Reading side-chain swaps in an antibody against a DUF3006 family protein

The target, a DUF3006 family protein from Clostridia, has this sequence: MKIVVGEVMENVIVCESDRETLRLPRELFPRRVFPGDAADYEDGKVTMWDEEQQVEEEQVAMLFKMLM

The starting antibody Fv has these sequences: VH: QVQLVQSGAEVKKPGASVKVSCKASGYRFTRRAMHWVRQAPGQGLEWMGETFLLLGTTTYNEKFKGKATMTRDTSTSTAYMELSSLRSEDTAVYYCTIILGITLGLRYWGQGTLVTVSS VL: DIVMTQTPLSLSVTPGQPASISCRSSQSLLNSNGINLLEWYLQKPGQSPKLLIYKASKRASGVPDRFSGSGSGTGFTLKISRVEAEDVGVYYCFQSLQLPYTFGGGTKLEIK

Structure prediction before any mutation:
């Protein structure tokens, strides 16, 4: 599922999904992670989105807002 | 640590333009949209629009189309809002702010920029 | 546009007493996942707004336990169990379900 980093703490990363707030172990994330970074969380593993995935999401979001 | 630092107060005459800046730090600038909110003196908050900072595309509150132009410079991590054809009714504090995540709310706010329009 | 109506417009509260602020939306604020996209903000005198509550009932980081949010759909309430002097300011509800995003008109809290 998609998550977005909200708060970066020493041992915990606070994340949001569409449905819930998650508190995840810091060690699941790369050393450089910032508030607002997007990732996939699946089977206890975090995979950070790259810039291409962010571009695709932004384009889809803009199209959706334009059609509504 | 996320920080949004806005440009200083401006005093303008009717018919002029003003460009407010909002410099961001402590997060990946292009990963989140920048929102602008205004507050006229003694009044409530009003959402003006958002710029998707990666592509530079903006969705405006219809009320502010033609009045506001929202842009950004990714090389300096700075968002801008320009107000054109200023009138006394445009006197307000203007805030930049970001939503982190889909549902986390407007978590980080700039300090606000007072724009005063007087003849 | 979704109209957000707050009541009361102002209230004056003795320190240590509870306070309750209501927000009503012209349309349901539930998204397709059953989440209320309703937030509460406090703007203290001379300051930028600060997020208190998101998803109708979740406290933002650093917000004291005396603040709580409740409600669903079109009716929402912010409660302060014991008002303190630092709680003075204007409270706004906000919806982020549908463009344009809209704030309530605000509720001013004062200390008696």
């Amino acid at each position: 599922m998609k998550i977005v980093v909200g708060e970066v703490m020493e041992n915990v990363i606070v994340c949001e999904s569409d449905r819930e707030t998650l508190r995840l172990p810091r060690e699941l994330f790369p050393r450089r992670v910032f508030p607002g970074d997007a990732a996939d969380y699946e089977d206890g593993k975090v995979t950070m989105w790259d810039e291409e995935q962010q571009v695709e999401e932004e384009q889809v979001a803009m199209l959706f807002k334009m059609l509504m | 640590q996320v920080q949004l630092v806005q440009s200083g107060a401006e005093v303008k005459k009717p018919g002029a333009s003003v460009k407010v800046s909002c410099k961001a730090s402590g997060y990946r600038f292009t990963r989140r949209a920048m929102h602008w909110v205004r507050q006229a003196p003694g009044q409530g908050l009003e959402w003006m629009g958002e710029t998707f900072l990666l592509l530079g595309t903006t969705t405006y509150n219809e009320k502010f189309k033609g009045k506001a132009t929202m842009t950004r410079d990714t090389s300096t991590s700075t968002a801008y809002m320009e107000l054109s054809s200023l009138r006394s009714e445009d006197t307000a504090v203007y805030y930049c702010t970001i939503i982190l995540g889909i549902t986390l709310g407007l978590r980080y706010w700039g300090q606000g920029t007072l724009v005063t329009v007087s003849s | 546009d979704i109209v957000m109506t707050q009541t009361p417009l102002s209230l004056s509260v003795t320190p240590g007493q509870p306070a309750s602020i209501s927000c009503r939306s012209s349309q349901s604020l539930l998204n397709s996942n059953g989440i209320n996209l309703l937030e509460w903000y406090l703007q203290k005198p001379g300051q930028s707004p600060k997020l208190l509550i998101y998803k109708a009932s979740k406290r933002a980081s650093g917000v004291p336990d005396r603040f709580s949010g409740s409600g669903s759909g079109t009716g929402f309430t912010l409660k302060i169990s014991r008002v303190e002097a630092e709680d003075v300011g204007v409270y706004y509800c906000f919806q982020s379900l549908q463009l344009p995003y809209t704030f309530g008109g605000g509720t001013k809290l004062e200390i008696k």

The site spans the target's strands and loops around residues 2 to 21 and 32 to 37, and a largely helical stretch from Trp49 to Met68. Antibody residues carry H: for the heavy chain or L: for the light, and unprefixed residues belong to the target. Numbering is sequential along each chain, rather than by an antibody scheme.

Nothing here was measured: every structure and every effect on binding is a model's prediction. Each round is compared with the reference, the best design so far. At first that is the starting Fv, which the model cannot place reliably on the target.

Rate H:L54T with L:Y101D: does the pair help, hurt or make no difference? It is predicted to hurt. CDR-H2 trades leucine for a small polar side chain, and CDR-L3 trades an aromatic ring for an acid. Neither design has a dependable pose, so contacts cannot explain the decline.

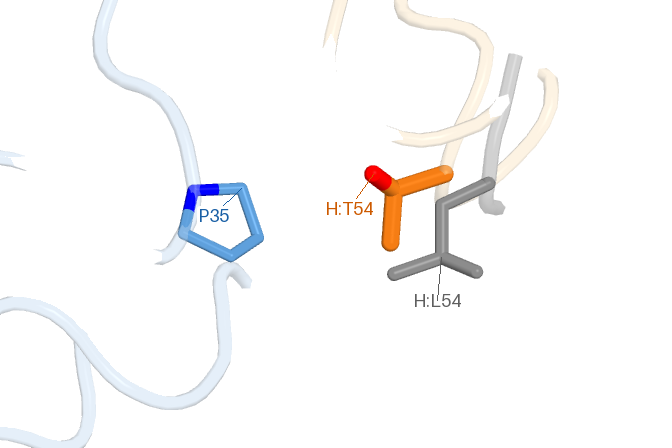
H:L54T near Pro35, with the earlier binder laid onto the new pose, the old side chain gray, the new one orange and target residues blue. Throughout, dashed lines are the polar contacts of just the one model drawn; the text counts only contacts that most of the models share.

Are H:L104M and L:Q98L together harmful or helpful to the complex? Very helpful, by prediction, and they form the new reference. A defined pose appears, with H:Met104 of CDR-H3 resting against Val4 and Glu16, and L:Leu98 of CDR-L3 against Met68. Flexible methionine may mold to the strand surface, while leucine offers Met68 a nonpolar partner. Their separate shares of the gain are unknown.

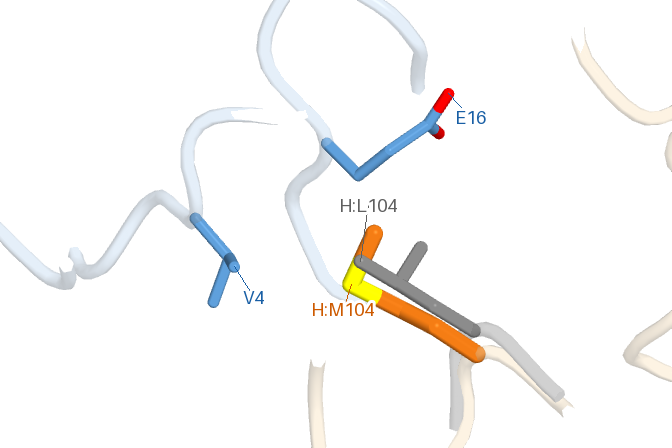
H:L104M beside Val4 and Glu16, with the earlier binder laid onto the new pose.

True or false: H:G26V with L:S96Y changes predicted binding very little. False; it deteriorates sharply, and the pose becomes uncertain. In the reference, H:Gly26 of CDR-H1 grazes Phe34 and Pro35, and the backbone of L:Ser96 in CDR-L3 hydrogen-bonds to Lys65. Both swaps add bulk, and either could distort its loop.

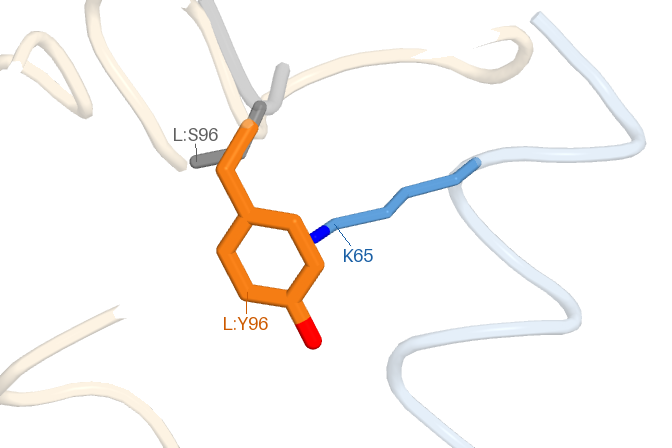
L:S96Y near Lys65, with the variant laid onto the earlier design's pose.

Suppose someone swaps in H:M104Y. Would that be an upgrade? No, the model predicts a large downgrade. Tyrosine keeps no steady contact where methionine met Val4 and Glu16. H:Arg31 also loses its hydrogen bond to the Trp49 backbone, and L:Leu99 leaves Met66. This lone swap suggests that a rigid ring fits poorly where a pliable chain sat.

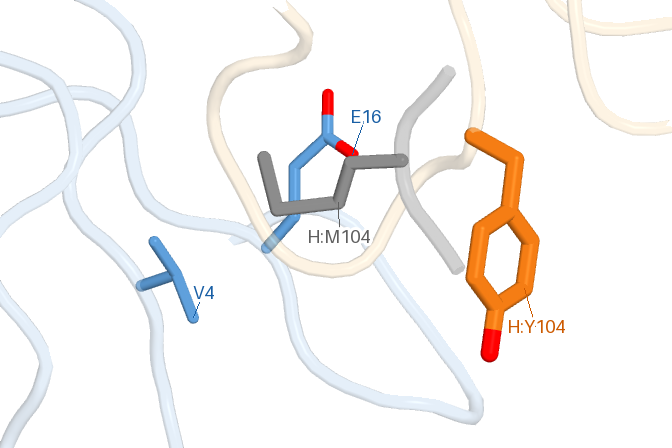
H:M104Y with Val4 and Glu16.

How do H:R28P and H:A33V rate: helpful, hurtful or neutral? They hurt predicted binding badly, leaving no reliable pose. H:Arg28 in CDR-H1 had a salt bridge to Asp37, a hydrogen bond to the Arg32 backbone and close contact with Phe34. Proline can supply neither the charge nor the hydrogen bond. Valine may also crowd the spot where H:Ala33 brushed Glu58.

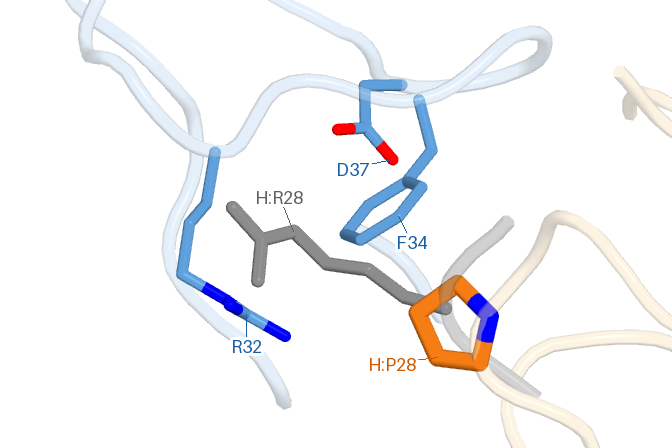
H:R28P with Arg32, Phe34 and Asp37.

Is L:Y54R with L:L97I harmful or helpful? Strongly harmful, in the model. The framework residue L:Tyr54 lay against Glu16 and hydrogen-bonded to it; arginine stays against it and forms a salt bridge. However, L:Ile97 gives up leucine's faint touch on Lys65, and H:Arg31 loses contact with Glu51 and Gln54. The new charge pair apparently cannot offset the wider disturbance.

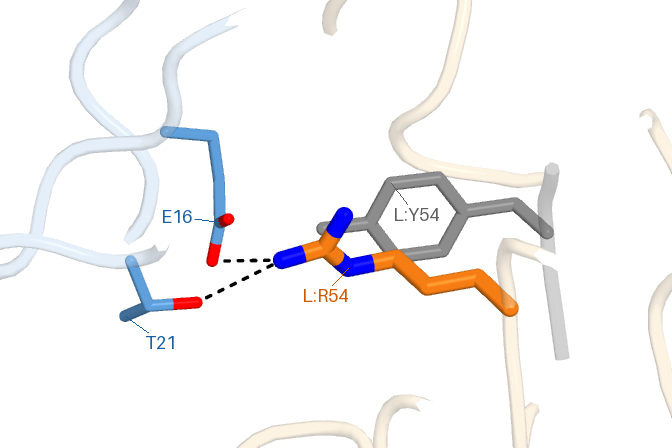
L:Y54R with Glu16 and Thr21.

True or false: H:G26R leaves modelled binding nearly unchanged. False; it falls steeply. Arginine only skims Phe34 and Pro35, as glycine did. Meanwhile, H:Thr30 loses its hydrogen bond to Glu51, H:Arg31 loses its bond to the Trp49 backbone, and H:Ile102 leaves Ala61. Glycine may permit a CDR-H1 shape that positions its neighbors, which would also fit the earlier valine result.

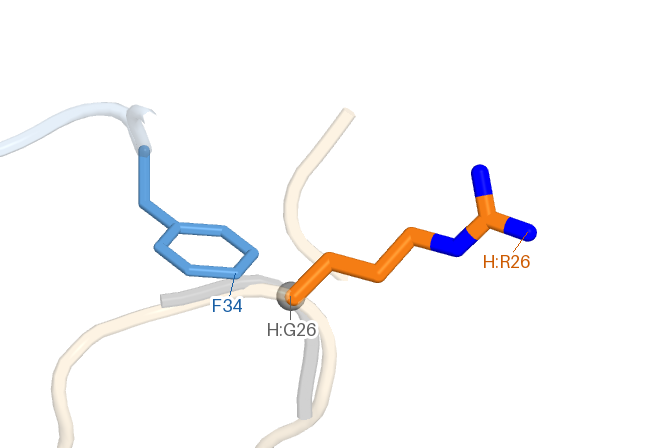
H:G26R beside Phe34.

Would swapping in H:F52H be an upgrade? Yes, a predicted upgrade, and it joins the reference. This CDR-H2 position sits against Glu58 and Met62 with either ring, while L:Ser61 loses a hydrogen bond to Glu7. The contacts do not explain the gain, though a smaller, polar ring plausibly suits an acidic neighbor.

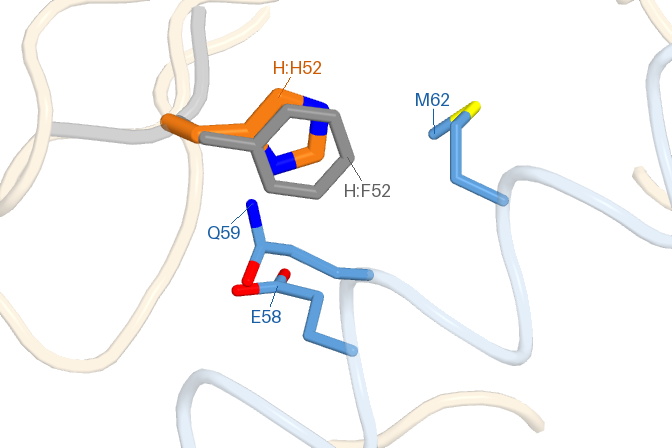
H:F52H with Glu58, Gln59 and Met62.

Rate H:G26L with H:L54W: help, harm or neither? Severe harm is predicted, and the model no longer settles on a pose. H:Gly26, at the edge of Phe34 and Pro35, again gains a side chain. Tryptophan may be too large where H:Leu54 nestled against Glu51 and Val55, but the glycine swap could account for the drop by itself.

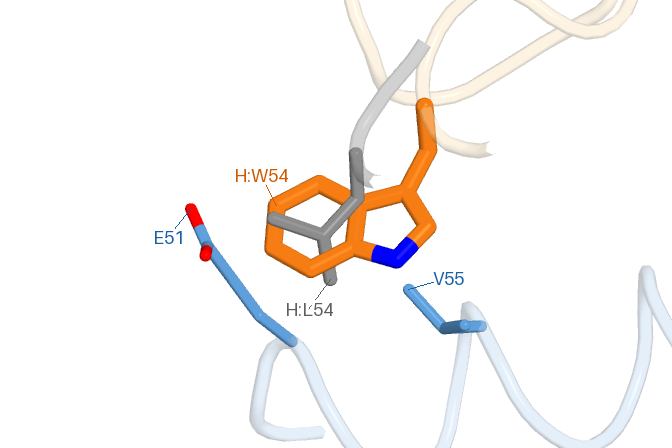
H:L54W with Glu51 and Val55.

Is the complex helped or harmed by H:Y27F with H:R28I? It is predicted to be greatly harmed, with no dependable pose. H:Tyr27 had only glancing contact with Phe34 and Pro35, and loses just its hydroxyl. Isoleucine cannot reproduce the bonds from H:Arg28 to Asp37 and the Arg32 backbone, making it the likelier cause.

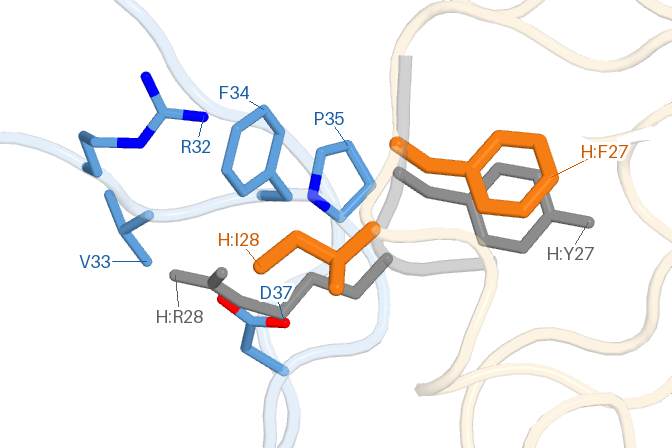
H:R28I and H:Y27F near Arg32, Phe34, Pro35 and Asp37, with the variant laid onto the earlier design's pose.

True or false: H:R28V with L:N33W makes little difference to predicted binding. False; it worsens greatly, and the placement becomes unreliable. Valine removes the charge facing Asp37, and tryptophan replaces a CDR-L1 asparagine that hydrogen-bonded to Asp18 and, through its backbone, to Arg19. Each replacement of H:Arg28 has fared badly, though always alongside another swap.

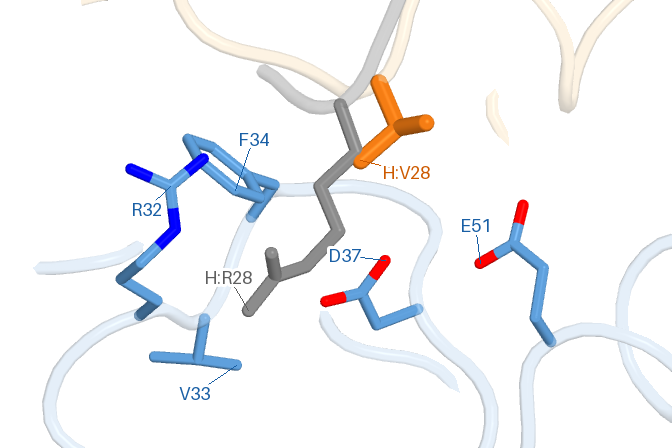
H:R28V with Arg32, Phe34 and Asp37.

Suppose L:N33E and L:Y101L go in together. Is that an upgrade? Yes, computed binding improves, and both enter the reference. The local contacts do not show why: L:Glu33 exchanges asparagine's hydrogen bonds for a like charge near Asp18, and L:Leu101 only grazes Lys65, to which tyrosine hydrogen-bonded.

The benefit may come from a shift elsewhere. H:Arg31 gains a salt bridge to Asp37, H:Ile102 meets Glu58, and H:Leu100 moves from Gly36 to Gly6, although light-chain contacts with Ser17 and Asp18 fade.

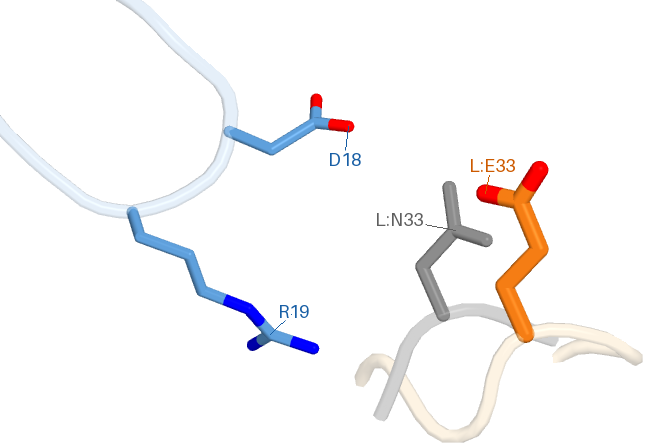
L:N33E with Asp18 and Arg19.

Rate H:R32H: helpful, hurtful or neutral? About neutral in the model, so the reference stands. This CDR-H1 arginine formed a salt bridge with Glu58 and a hydrogen bond to the Gly36 backbone; histidine simply leans on Gly36. H:Arg31 also loses its bridge to Asp37. The light chain regains contacts with Glu7, Ser17 and Asp18, which may balance the losses.

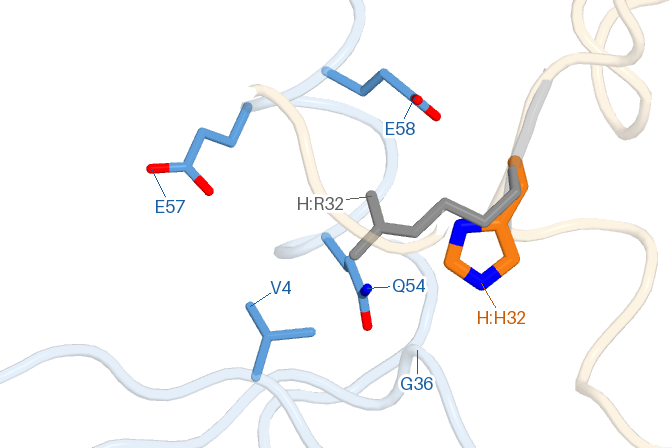
H:R32H with Gly36, Glu57 and Glu58.

Is L:S96F harmful or helpful? Very harmful, by prediction. Serine now only brushes Lys65, and the phenylalanine variant actually gains a backbone hydrogen bond to it. Despite this and other new contacts, H:Arg31 loses Asp37, H:Thr59 loses Met62, and H:Leu100 loses Gly6. A large ring may shift the fit of the surrounding loops, consistent with the earlier tyrosine result.

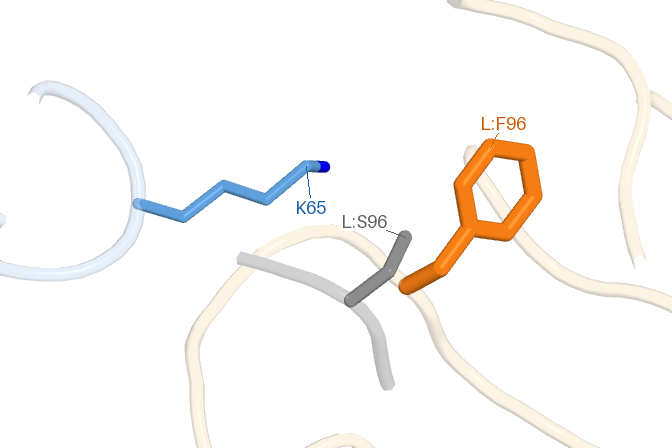
L:S96F beside Lys65.

True or false: H:A33L with L:I35L has little effect on computed binding. False; it deteriorates markedly. H:Leu33 reaches Met62 but gives up alanine's backbone hydrogen bond to Glu58, while H:Thr59 and L:Leu99 lose Met62. L:Leu35 in CDR-L1 touches Asp18, where isoleucine had no lasting contact. Extra bulk at H:33 may displace its neighbors, though neither this swap nor the earlier valine was tested alone.

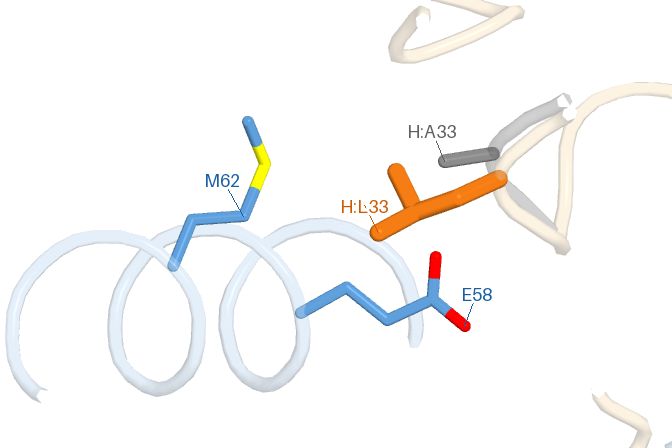
H:A33L with Glu58 and Met62.

Would H:R32H combined with H:L54Q be an upgrade? Yes, predicted binding improves, and the pair is carried forward. Histidine again trades arginine's polar bonds for contact with Gly36. Glutamine keeps leucine's contact with Val55 but leaves Glu51. H:Ala33 settles against Glu58, and H:Glu50 gains a salt bridge to Lys65 despite nearing Glu58, while some contacts with Trp49, Met62 and Gly6 go.

Because H:R32H alone was neutral, the gain points to H:L54Q, by itself or with the histidine. Glutamine may offer enough length to reach Val55 with a tip better suited to polar surroundings.

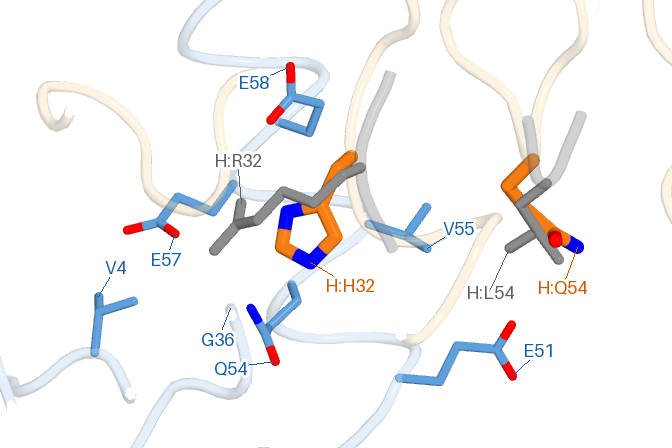
H:R32H and H:L54Q with Gly36, Glu51, Val55 and Glu58.

Rate L:Y54R with L:K58W: does it help, hurt or do neither? It hurts predicted binding. In the reference, Glu16 accepts a hydrogen bond from L:Tyr54 and forms a salt bridge with L:Lys58 of CDR-L2. Arginine takes over the bridge, and tryptophan spreads across Asp18, Arg19 and Glu20. Other contacts appear at Trp49 and Lys65, but H:Ala33 loses its hold on Glu58. The original pairing around Glu16 seems to support the overall fit better.

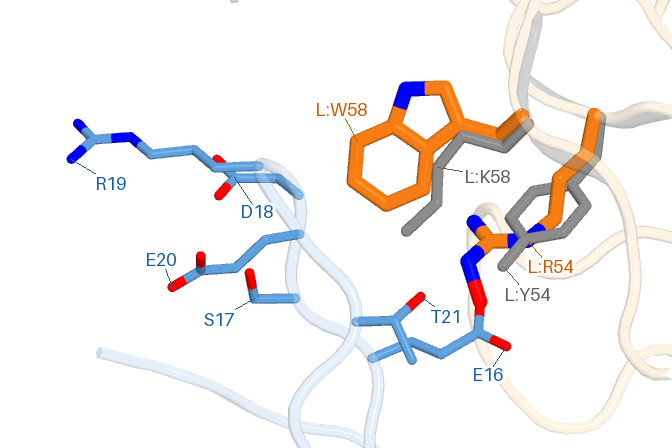
L:K58W and L:Y54R with Glu16, Asp18, Arg19 and Glu20.

The best design overall carries H:R32H, H:F52H, H:L54Q, H:L104M, L:N33E, L:Q98L and L:Y101L. It has a confidently modelled interface and is predicted to bind far better than the start.

Its sequences are: VH: QVQLVQSGAEVKKPGASVKVSCKASGYRFTRHAMHWVRQAPGQGLEWMGETHLQLGTTTYNEKFKGKATMTRDTSTSTAYMELSSLRSEDTAVYYCTIILGITMGLRYWGQGTLVTVSS VL: DIVMTQTPLSLSVTPGQPASISCRSSQSLLNSEGINLLEWYLQKPGQSPKLLIYKASKRASGVPDRFSGSGSGTGFTLKISRVEAEDVGVYYCFQSLLLPLTFGGGTKLEIK

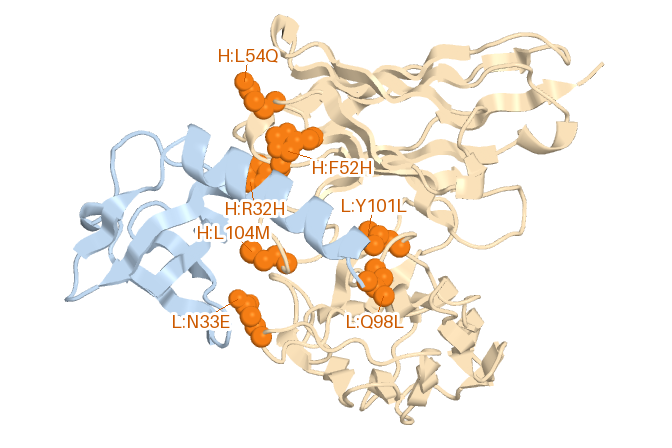
The whole final complex, with the target pale blue, the binder pale orange and side chains that differ from the start as orange spheres.

The predictions favor a binder that meets this target's acids with well-placed basic and polar groups. H:Arg28 and H:Arg31 pair with Asp37, H:Thr30 hydrogen-bonds to Glu51, and L:Tyr54 and L:Lys58 share Glu16. Along the helix, they favor small H:Ala33 at Glu58, a polar ring at H:52 against Val55, Glu58, Gln59 and Met62, glutamine at H:54, and H:Glu50 opposite Lys65.

Nonpolar contacts complete the modelled interface. Flexible H:Met104 covers Val4 and Glu16, H:Leu100 lies over Pro35 and Gly36, and H:Ile102 reaches Glu57, Glu58 and Ala61. L:Leu98 and L:Leu99 meet Met68 and Met66.

The clearest things to avoid, each shown by a lone swap, are replacing H:Gly26 with a large residue and putting an aromatic ring at H:104 or L:96. Paired swaps also argue against removing H:Arg28, enlarging H:Ala33 or placing arginine at L:54. An added salt bridge or hydrogen bond is not enough here: the predictions favor swaps that suit the fit of both chains as a whole.